The starting design is a 117-residue nanobody set against helices and loops of a Tyr recombinase domain-containing protein from Lactobacillales. Every structure and binding outcome here comes from computation, not experiment.

Target sequence: MQQVVLPIKDSNVLKEVQDTLLNNFKAGRRNYTIFQVGKATLLRVSDVMGLKLADIFNPDGSIKQNAFIHDRKTGKPNTLYLKPVQTELLLYRQWLLDHKLESAWLIQQNMNSEWLFPSTSRPDRPITEKQFYKIMARVGDLLGINYLGTHTMRKTGAYRVYTQSNYNIGLVMHLLNHSSEAMILTYLGLPGHDEMAGVLFI

Starting design: EVQLVESGGGLVQPGRSLTLSCAASGFTFSLDIMGWYRQAPGKQRELVAAITSTKTKYADSVKGRFTISRDNAKNSIYLQMNSLRPEDTALYYCAAFRLGATETDYWGQGTQVTVSS

Here is the predicted structure of the unmutated complex.
Amino acid sequence: MQQVVLPIKDSNVLKEVQDTLLNNFKAGRRNYTIFQVGKATLLRVSDVMGLKLADIFNPDGSIKQNAFIHDRKTGKPNTLYLKPVQTELLLYRQWLLDHKLESAWLIQQNMNSEWLFPSTSRPDRPITEKQFYKIMARVGDLLGINYLGTHTMRKTGAYRVYTQSNYNIGLVMHLLNHSSEAMILTYLGLPGHDEMAGVLFI
Amino acid sequence: EVQLVESGGGLVQPGRSLTLSCAASGFTFSLDIMGWYRQAPGKQRELVAAITSTKTKYADSVKGRFTISRDNAKNSIYLQMNSLRPEDTALYYCAAFRLGATETDYWGQGTQVTVSS
Repeated sequence: MQQVVLPIKDSNVLKEVQDTLLNNFKAGRRNYTIFQVGKATLLRVSDVMGLKLADIFNPDGSIKQNAFIHDRKTGKPNTLYLKPVQTELLLYRQWLLDHKLESAWLIQQNMNSEWLFPSTSRPDRPITEKQFYKIMARVGDLLGINYLGTHTMRKTGAYRVYTQSNYNIGLVMHLLNHSSEAMILTYLGLPGHDEMAGVLFI
Repeated sequence: EVQLVESGGGLVQPGRSLTLSCAASGFTFSLDIMGWYRQAPGKQRELVAAITSTKTKYADSVKGRFTISRDNAKNSIYLQMNSLRPEDTALYYCAAFRLGATETDYWGQGTQVTVSS
């Protein structure tokens, strides 16, 4: 039996989810930025959690045009195009600086972190997938939505590529590194399309 | 190498004003947070004021009397100290910090401020 986390297909629901991530948590700017990065880059949750500040930002604080990482699952190199989330990342960097300012002056300066998305309780480590699952579950509870999970950001991003590319399933298969059209359709929450392979070849 | 050079310290009477300056040089990266700390003899170093590009923070003991400012074109910060009191007497240090570094903080040598009649 497969439990399916679904993409957010409705633009109004997407806005509500994103606003809730930003506004209903102490680390709201972090949580919101995780979602925006995952949606834009189509990275797996584990790869989003493993991003480092040095992967994303130049020493002068500007955004790298091409961020080079290695996929945690496959070990293969991956180049990230960060332009769609540049504003969000720059706002997030400033948010981190402002929080470090408060922390660094009131307590020991051992709170420095190399991670793009540090854990609030253990800043020397990234936020975990389990912690982010709890965040997404809380958003679902607040909005009455029962299909949100850690993979929602990637699925939502893939769905938007699919619809905005005039339903180019080959592009989505390439971006997600999948070899099965049927699995992509299930991933995108398009059930009951046993004939989709025939239709897509038209 | 990063250098932070403080200036503007001196001897002043209570109730007077003084402006400290700190100029940063020798860096090829962003100095994300800069600030002023002070240390009186026999006491621990304490925060006075700090600044990012968007936010400032002050110790409670100096709020309303001291103002930190930053001039990015000159890579400098300033501390305007008004209504000085004998308890403000200390060695004042400039400090700088960068996000994500595992390196030590950057510190100046300090400038002495003495408030006495």

Numbering runs sequentially along each chain, not by an antibody scheme. In CDR2, Thr52, Ser53 and Thr54 form a hydrogen-bond network with target Gln94 and Asp98. In CDR1, Asp32 makes a salt bridge with target Arg93. CDR3 rests Leu99 against target Leu53, Arg93, Leu96 and Leu97. Each variant is made from the template, the best design so far.

## Variant 1

Q: Do A50M and T52V disrupt the binder's association with the target?

A: Yes, predicted association is severely disrupted. In the template, Ala50 grazes target Leu101, and Thr52 hydrogen-bonds to target Gln94 and Asp98. Valine lacks threonine's hydroxyl and methionine adds bulk, but the variant cannot be placed reliably, and either substitution could be responsible. Both are dropped.

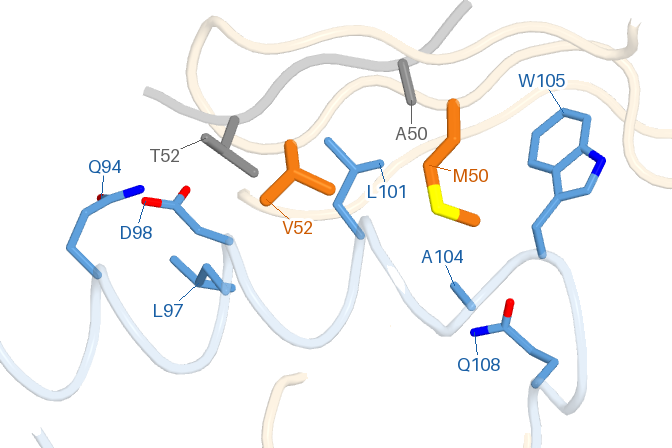
T52V and A50M near target Gln94, Asp98 and Leu101, with old side chains gray, new ones orange and target residues blue. The close-ups each come from a single predicted structure, whose polar contacts are dashed; some don't hold up in repeat predictions, and the text doesn't count them.

## Variant 2

Q: Comment on whether T52I with L99M favours or disfavours binding.

A: The pair strongly disfavours predicted binding and is discarded. No trustworthy complex emerges. Binder position 52 again loses its hydroxyl, while flexible methionine replaces the branched leucine facing the target's leucine patch. Either loss might unseat the binder.

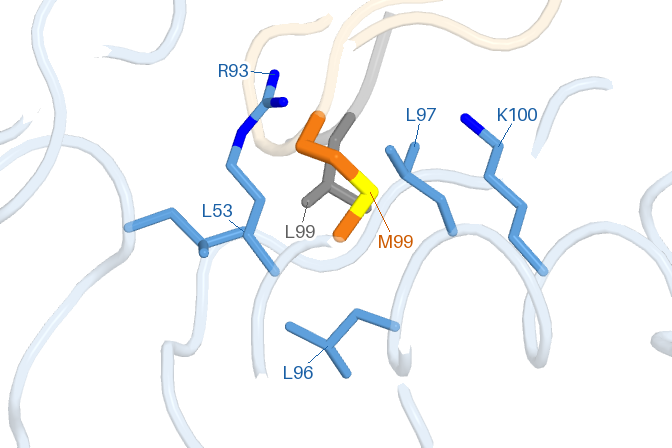
L99M among target Leu53, Arg93, Leu96 and Leu97.

## Variant 3

Q: Describe the change in predicted affinity resulting from F29L and A50V.

A: Predicted affinity falls, so the template stands. Binder Val50 packs against target Leu101 more fully than alanine does, but binder Leu29 only brushes target Pro59, where the phenylalanine ring rests. Lost ring packing may outweigh the gain, or position 50 may prefer a small residue.

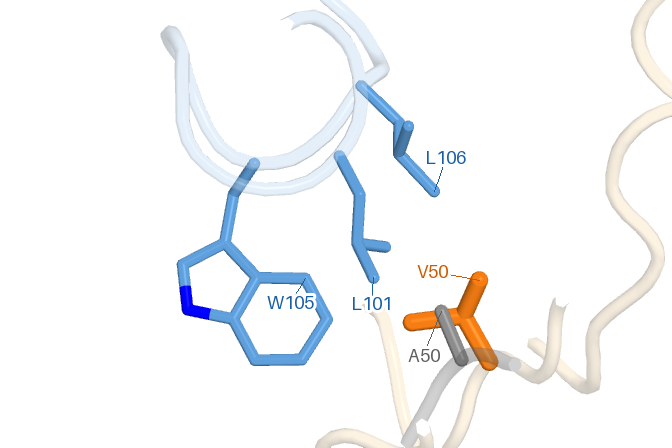
A50V beside target Leu101, Trp105 and Leu106.

## Variant 4

Q: With S30R and R98F, would the binder lose grip on the target?

A: No, its modelled grip stays about the same. Binder Ser30 shares a backbone hydrogen bond with target Pro59, whereas arginine merely skims target Asp60 and Arg93. Binder position 98 loses a faint contact with target Asn112. These contacts appear dispensable, and neither substitution is kept.

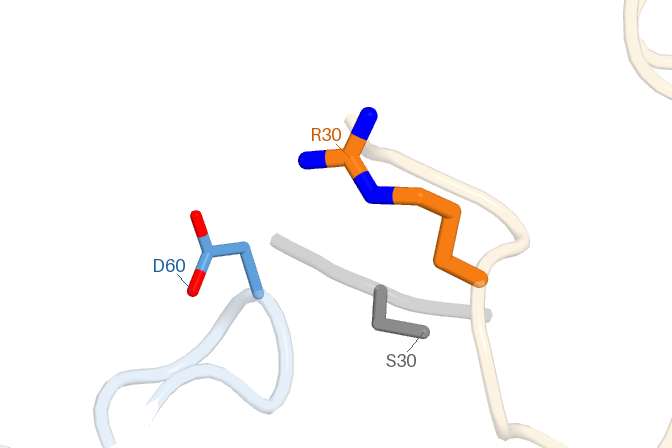
S30R near target Asp60, with the old binder overlaid on the new pose.

## Variant 5

Q: Could you assess whether S30Y and L99N make a better or a worse binder?

A: A far worse predicted binder, with no dependable placement; both are rejected. Putting polar asparagine against target Leu53, Leu96 and Leu97 is a plausible cause, although bulky tyrosine beside target Pro59 and Asp60 could contribute.

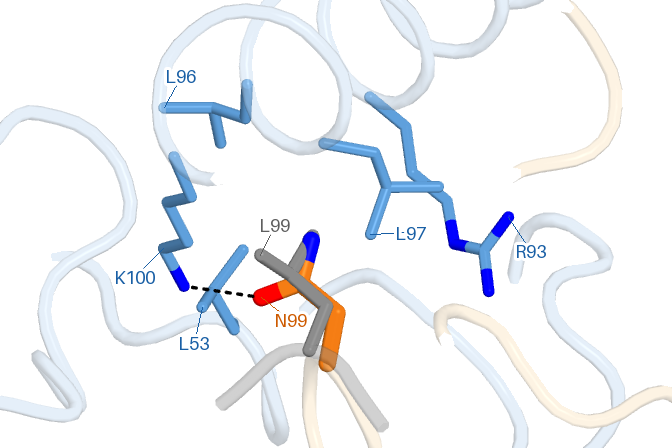
L99N facing target Leu53, Leu96 and Leu97.

## Variant 6

Q: Verdict on K55V?

A: Neutral for predicted binding. Both side chains at this CDR2 position lie against target Asp98, and valine also reaches target Leu101. Lysine makes no salt bridge here, which may explain why its charge is expendable. The template is unchanged.

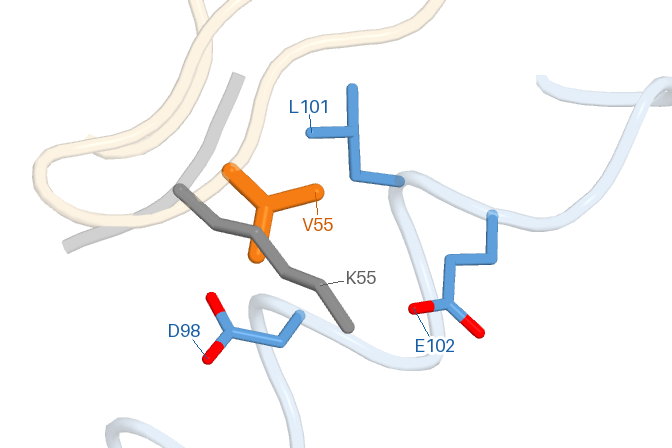
K55V beside target Asp98, Leu101 and Glu102.

## Variant 7

Q: Does I33L disrupt association with the target?

A: No, predicted association is promoted. This CDR1 residue keeps its packing against target Lys100 and trades target Trp105 for Leu101. Leucine matches isoleucine in size but branches farther from the backbone, so better shape fit is the likely reason. I33L enters the template.

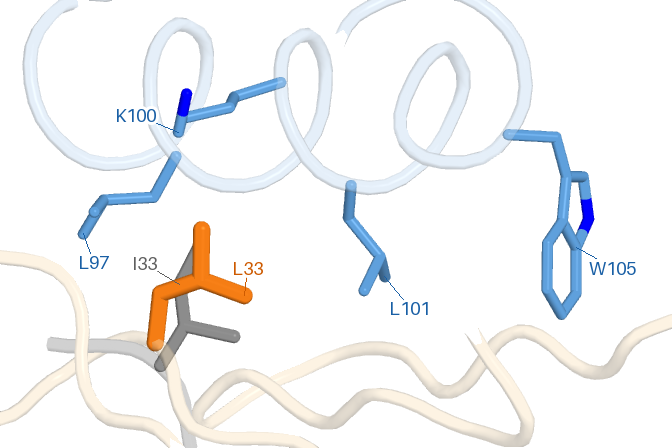
I33L among target Lys100, Leu101 and Trp105.

## Variant 8

Q: Comment on whether E103I with D105Y favours or disfavours binding.

A: The pair favours predicted binding. In the template's CDR3, Glu103 has no lasting partner and Asp105 hardly reaches target Asn112. Now Ile103 meets target Leu53 and Ser113, and Tyr105 meets target Ile107. Replacing two carboxylates with side chains that cover nonpolar surface probably helps.

The binder also shifts. Its Lys57 gains a hydrogen bond to the backbone of target Glu102, and its Leu99 gains a backbone hydrogen bond to target Arg93. Its Phe29 moves from target Pro59 to Asp60, and its Ser30 releases both. Neither substitution can be credited alone, and both are carried forward.

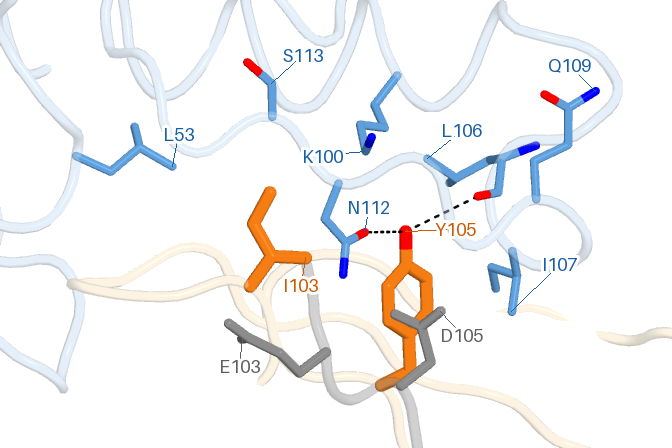
E103I and D105Y with target Leu53, Ile107, Asn112 and Ser113.

## Variant 9

Q: Describe the change in predicted affinity resulting from R98A.

A: Predicted affinity falls, and Arg98 stays in CDR3. Alanine gives up only a glancing contact with target Pro59, which scarcely explains the result. The effect may be indirect: framework Trp107 leaves target Ile107, although binder Tyr105 gains a hydrogen bond to target Lys100.

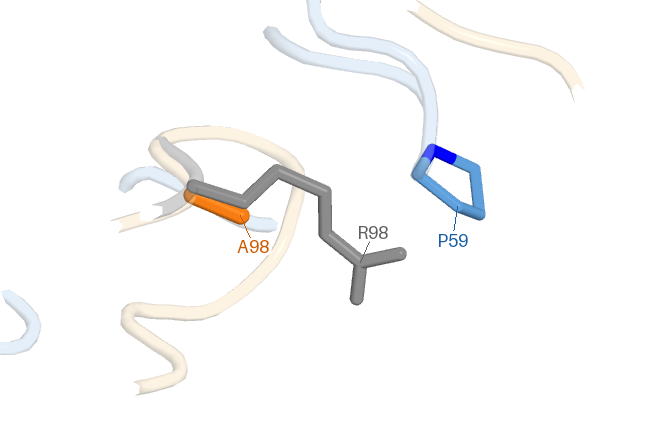
R98A near target Pro59.

## Variant 10

Q: If F97L and A101P were made, would the binder lose grip?

A: No, its modelled grip would tighten. In CDR3, Leu97 retains phenylalanine's contact with target Lys100 but not with target Leu97. Binder Pro101 keeps the backbone hydrogen bond to target Ala54, loses the one to Asn58, and extends its packing to target Phe57, Asn58 and Pro59. Binder Phe29 regains target Pro59, whose backbone now accepts a hydrogen bond from binder Arg98. Proline may stiffen the loop, or the smaller leucine may let it settle. Both join the template.

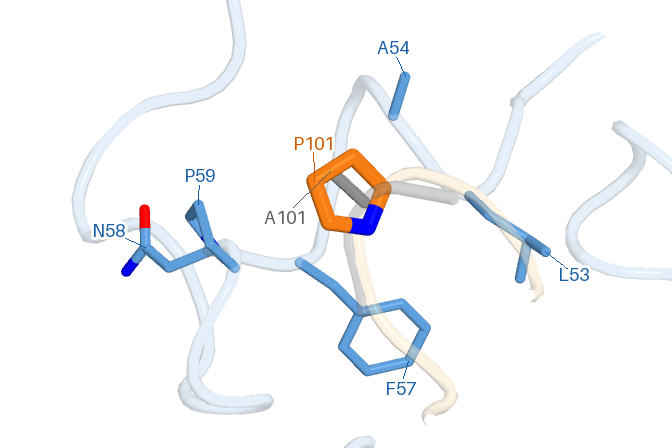
A101P against target Ala54, Phe57, Asn58 and Pro59.

## Variant 11

Q: Could you assess whether T56I makes a better or a worse binder?

A: Neither; predicted binding stays comparable. Both residues at this CDR2 position only graze target Leu101, so the added hydrophobic surface seems to go unused. The template keeps threonine.

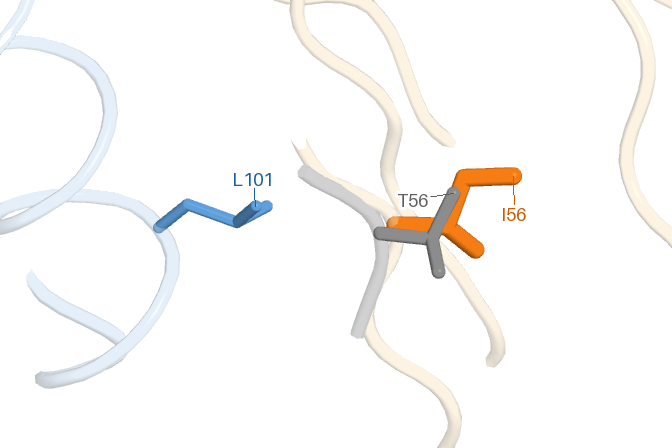
T56I near target Leu101.

## Variant 12

Q: Verdict on F29L with D32S?

A: Neutral in the prediction, and not adopted. Binder position 29 lets go of target Pro59 and Asp60, and position 32 loses its salt bridge with target Arg93. Framework Tyr37 and Trp107 also leave target Ile107. The contacts do not explain why these losses are tolerated.

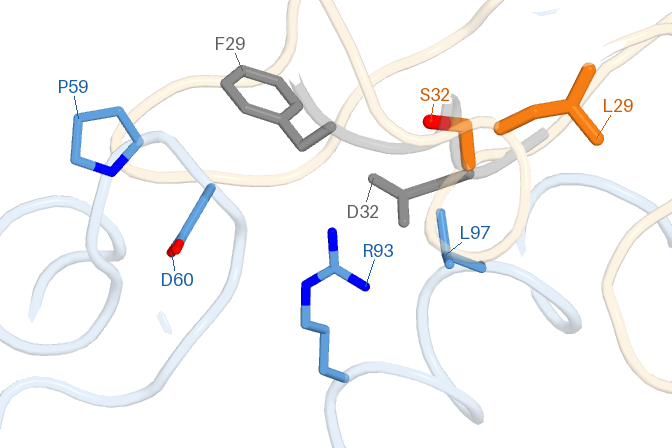
D32S and F29L with target Pro59, Asp60, Arg93 and Leu97.

## Variant 13

Q: Do T54V and Y105W disrupt association?

A: Yes, predicted association is disrupted. Binder Val54 still touches target Gln94 but cannot make threonine's hydrogen bonds to Gln94 and Asp98. Binder Trp105 exchanges tyrosine's hydrogen bond to target Lys100 for packing against target Leu106 and Gln109. Binder Phe29, Leu33 and Lys57 lose interactions too. Missing hydroxyls at either site could be the cause, and both substitutions are dropped.

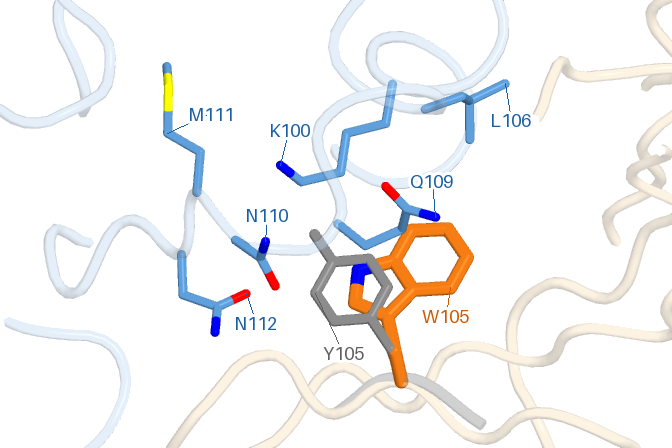
Y105W near target Lys100, Leu106 and Gln109.

## Variant 14

Q: Comment on whether R98F favours or disfavours binding.

A: It is predicted to do neither. Binder Arg98 now hydrogen-bonds to the backbone of target Pro59 and Asp60, but lies near the like charge of target Arg93. Phenylalanine instead rests along target Pro59, Asp60 and Gly61, while binder Phe29 loses Pro59. Packing and reduced repulsion may offset the lost bonds. Given the earlier alanine result, bulk may matter more than charge. The template keeps arginine.

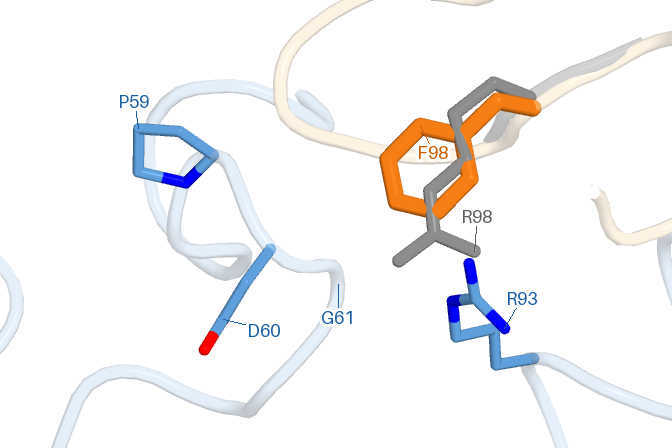
R98F beside target Pro59, Asp60, Gly61 and Arg93.

## Variant 15

Q: Describe the change in predicted affinity resulting from F29Y and P101A.

A: Predicted affinity holds steady, and the template stands. Binder Tyr29 preserves ring packing against target Pro59 and Asp60. Binder Ala101 loses proline's wider contacts but keeps the backbone bond with target Ala54. Proline therefore seems inessential, unless tyrosine compensates.

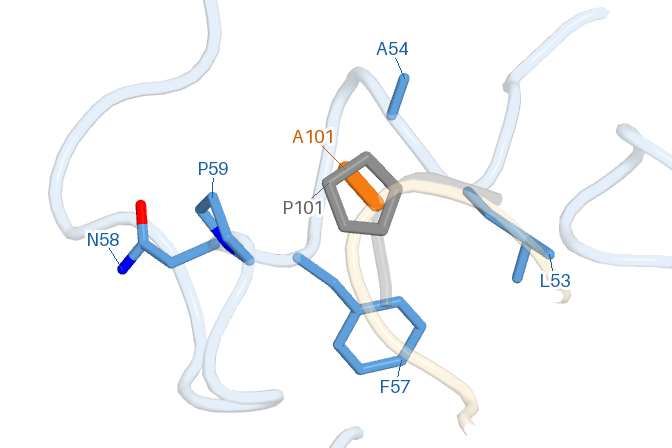
P101A against target Ala54, Phe57, Asn58 and Pro59.

## What the target wants

The best design carries I33L, F97L, A101P, E103I and D105Y, and its predicted binding is far better than the starting design's.

Final design: EVQLVESGGGLVQPGRSLTLSCAASGFTFSLDLMGWYRQAPGKQRELVAAITSTKTKYADSVKGRFTISRDNAKNSIYLQMNSLRPEDTALYYCAALRLGPTITYYWGQGTQVTVSS

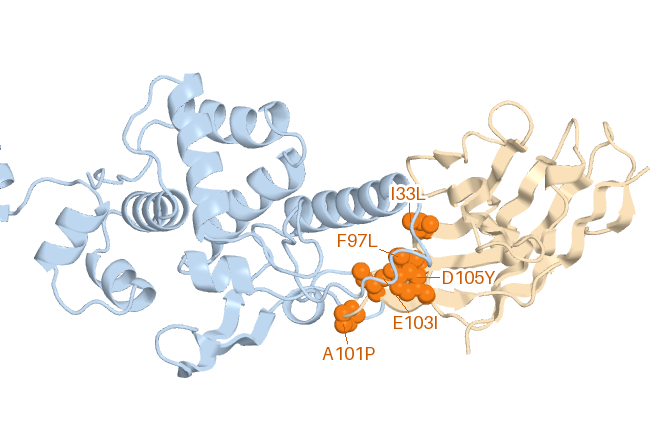
The final complex, with the target pale blue, the binder pale orange and side chains that differ from the start as orange spheres.

The predictions favour a polar anchor beside well-fitted hydrophobic packing. The anchor is binder Thr52, Ser53 and Thr54, offering hydroxyls to target Gln94 and Asp98. For packing, they favour binder Leu33 against target Lys100 and Leu101, and binder Leu99 against target Phe57, Leu96 and Leu97. In CDR3 they favour Ile103 with Tyr105, and Leu97 with Pro101, each supported as a pair, plus a large side chain at 98. Binder positions 30, 32, 55 and 56 each tolerate at least one alternative.

The predictions disfavour shrinking binder Arg98 to alanine. With less certainty, because the substitutions come in pairs, they also argue against removing the hydroxyls at binder positions 52 and 54, replacing Leu99, or enlarging Ala50 or Tyr105.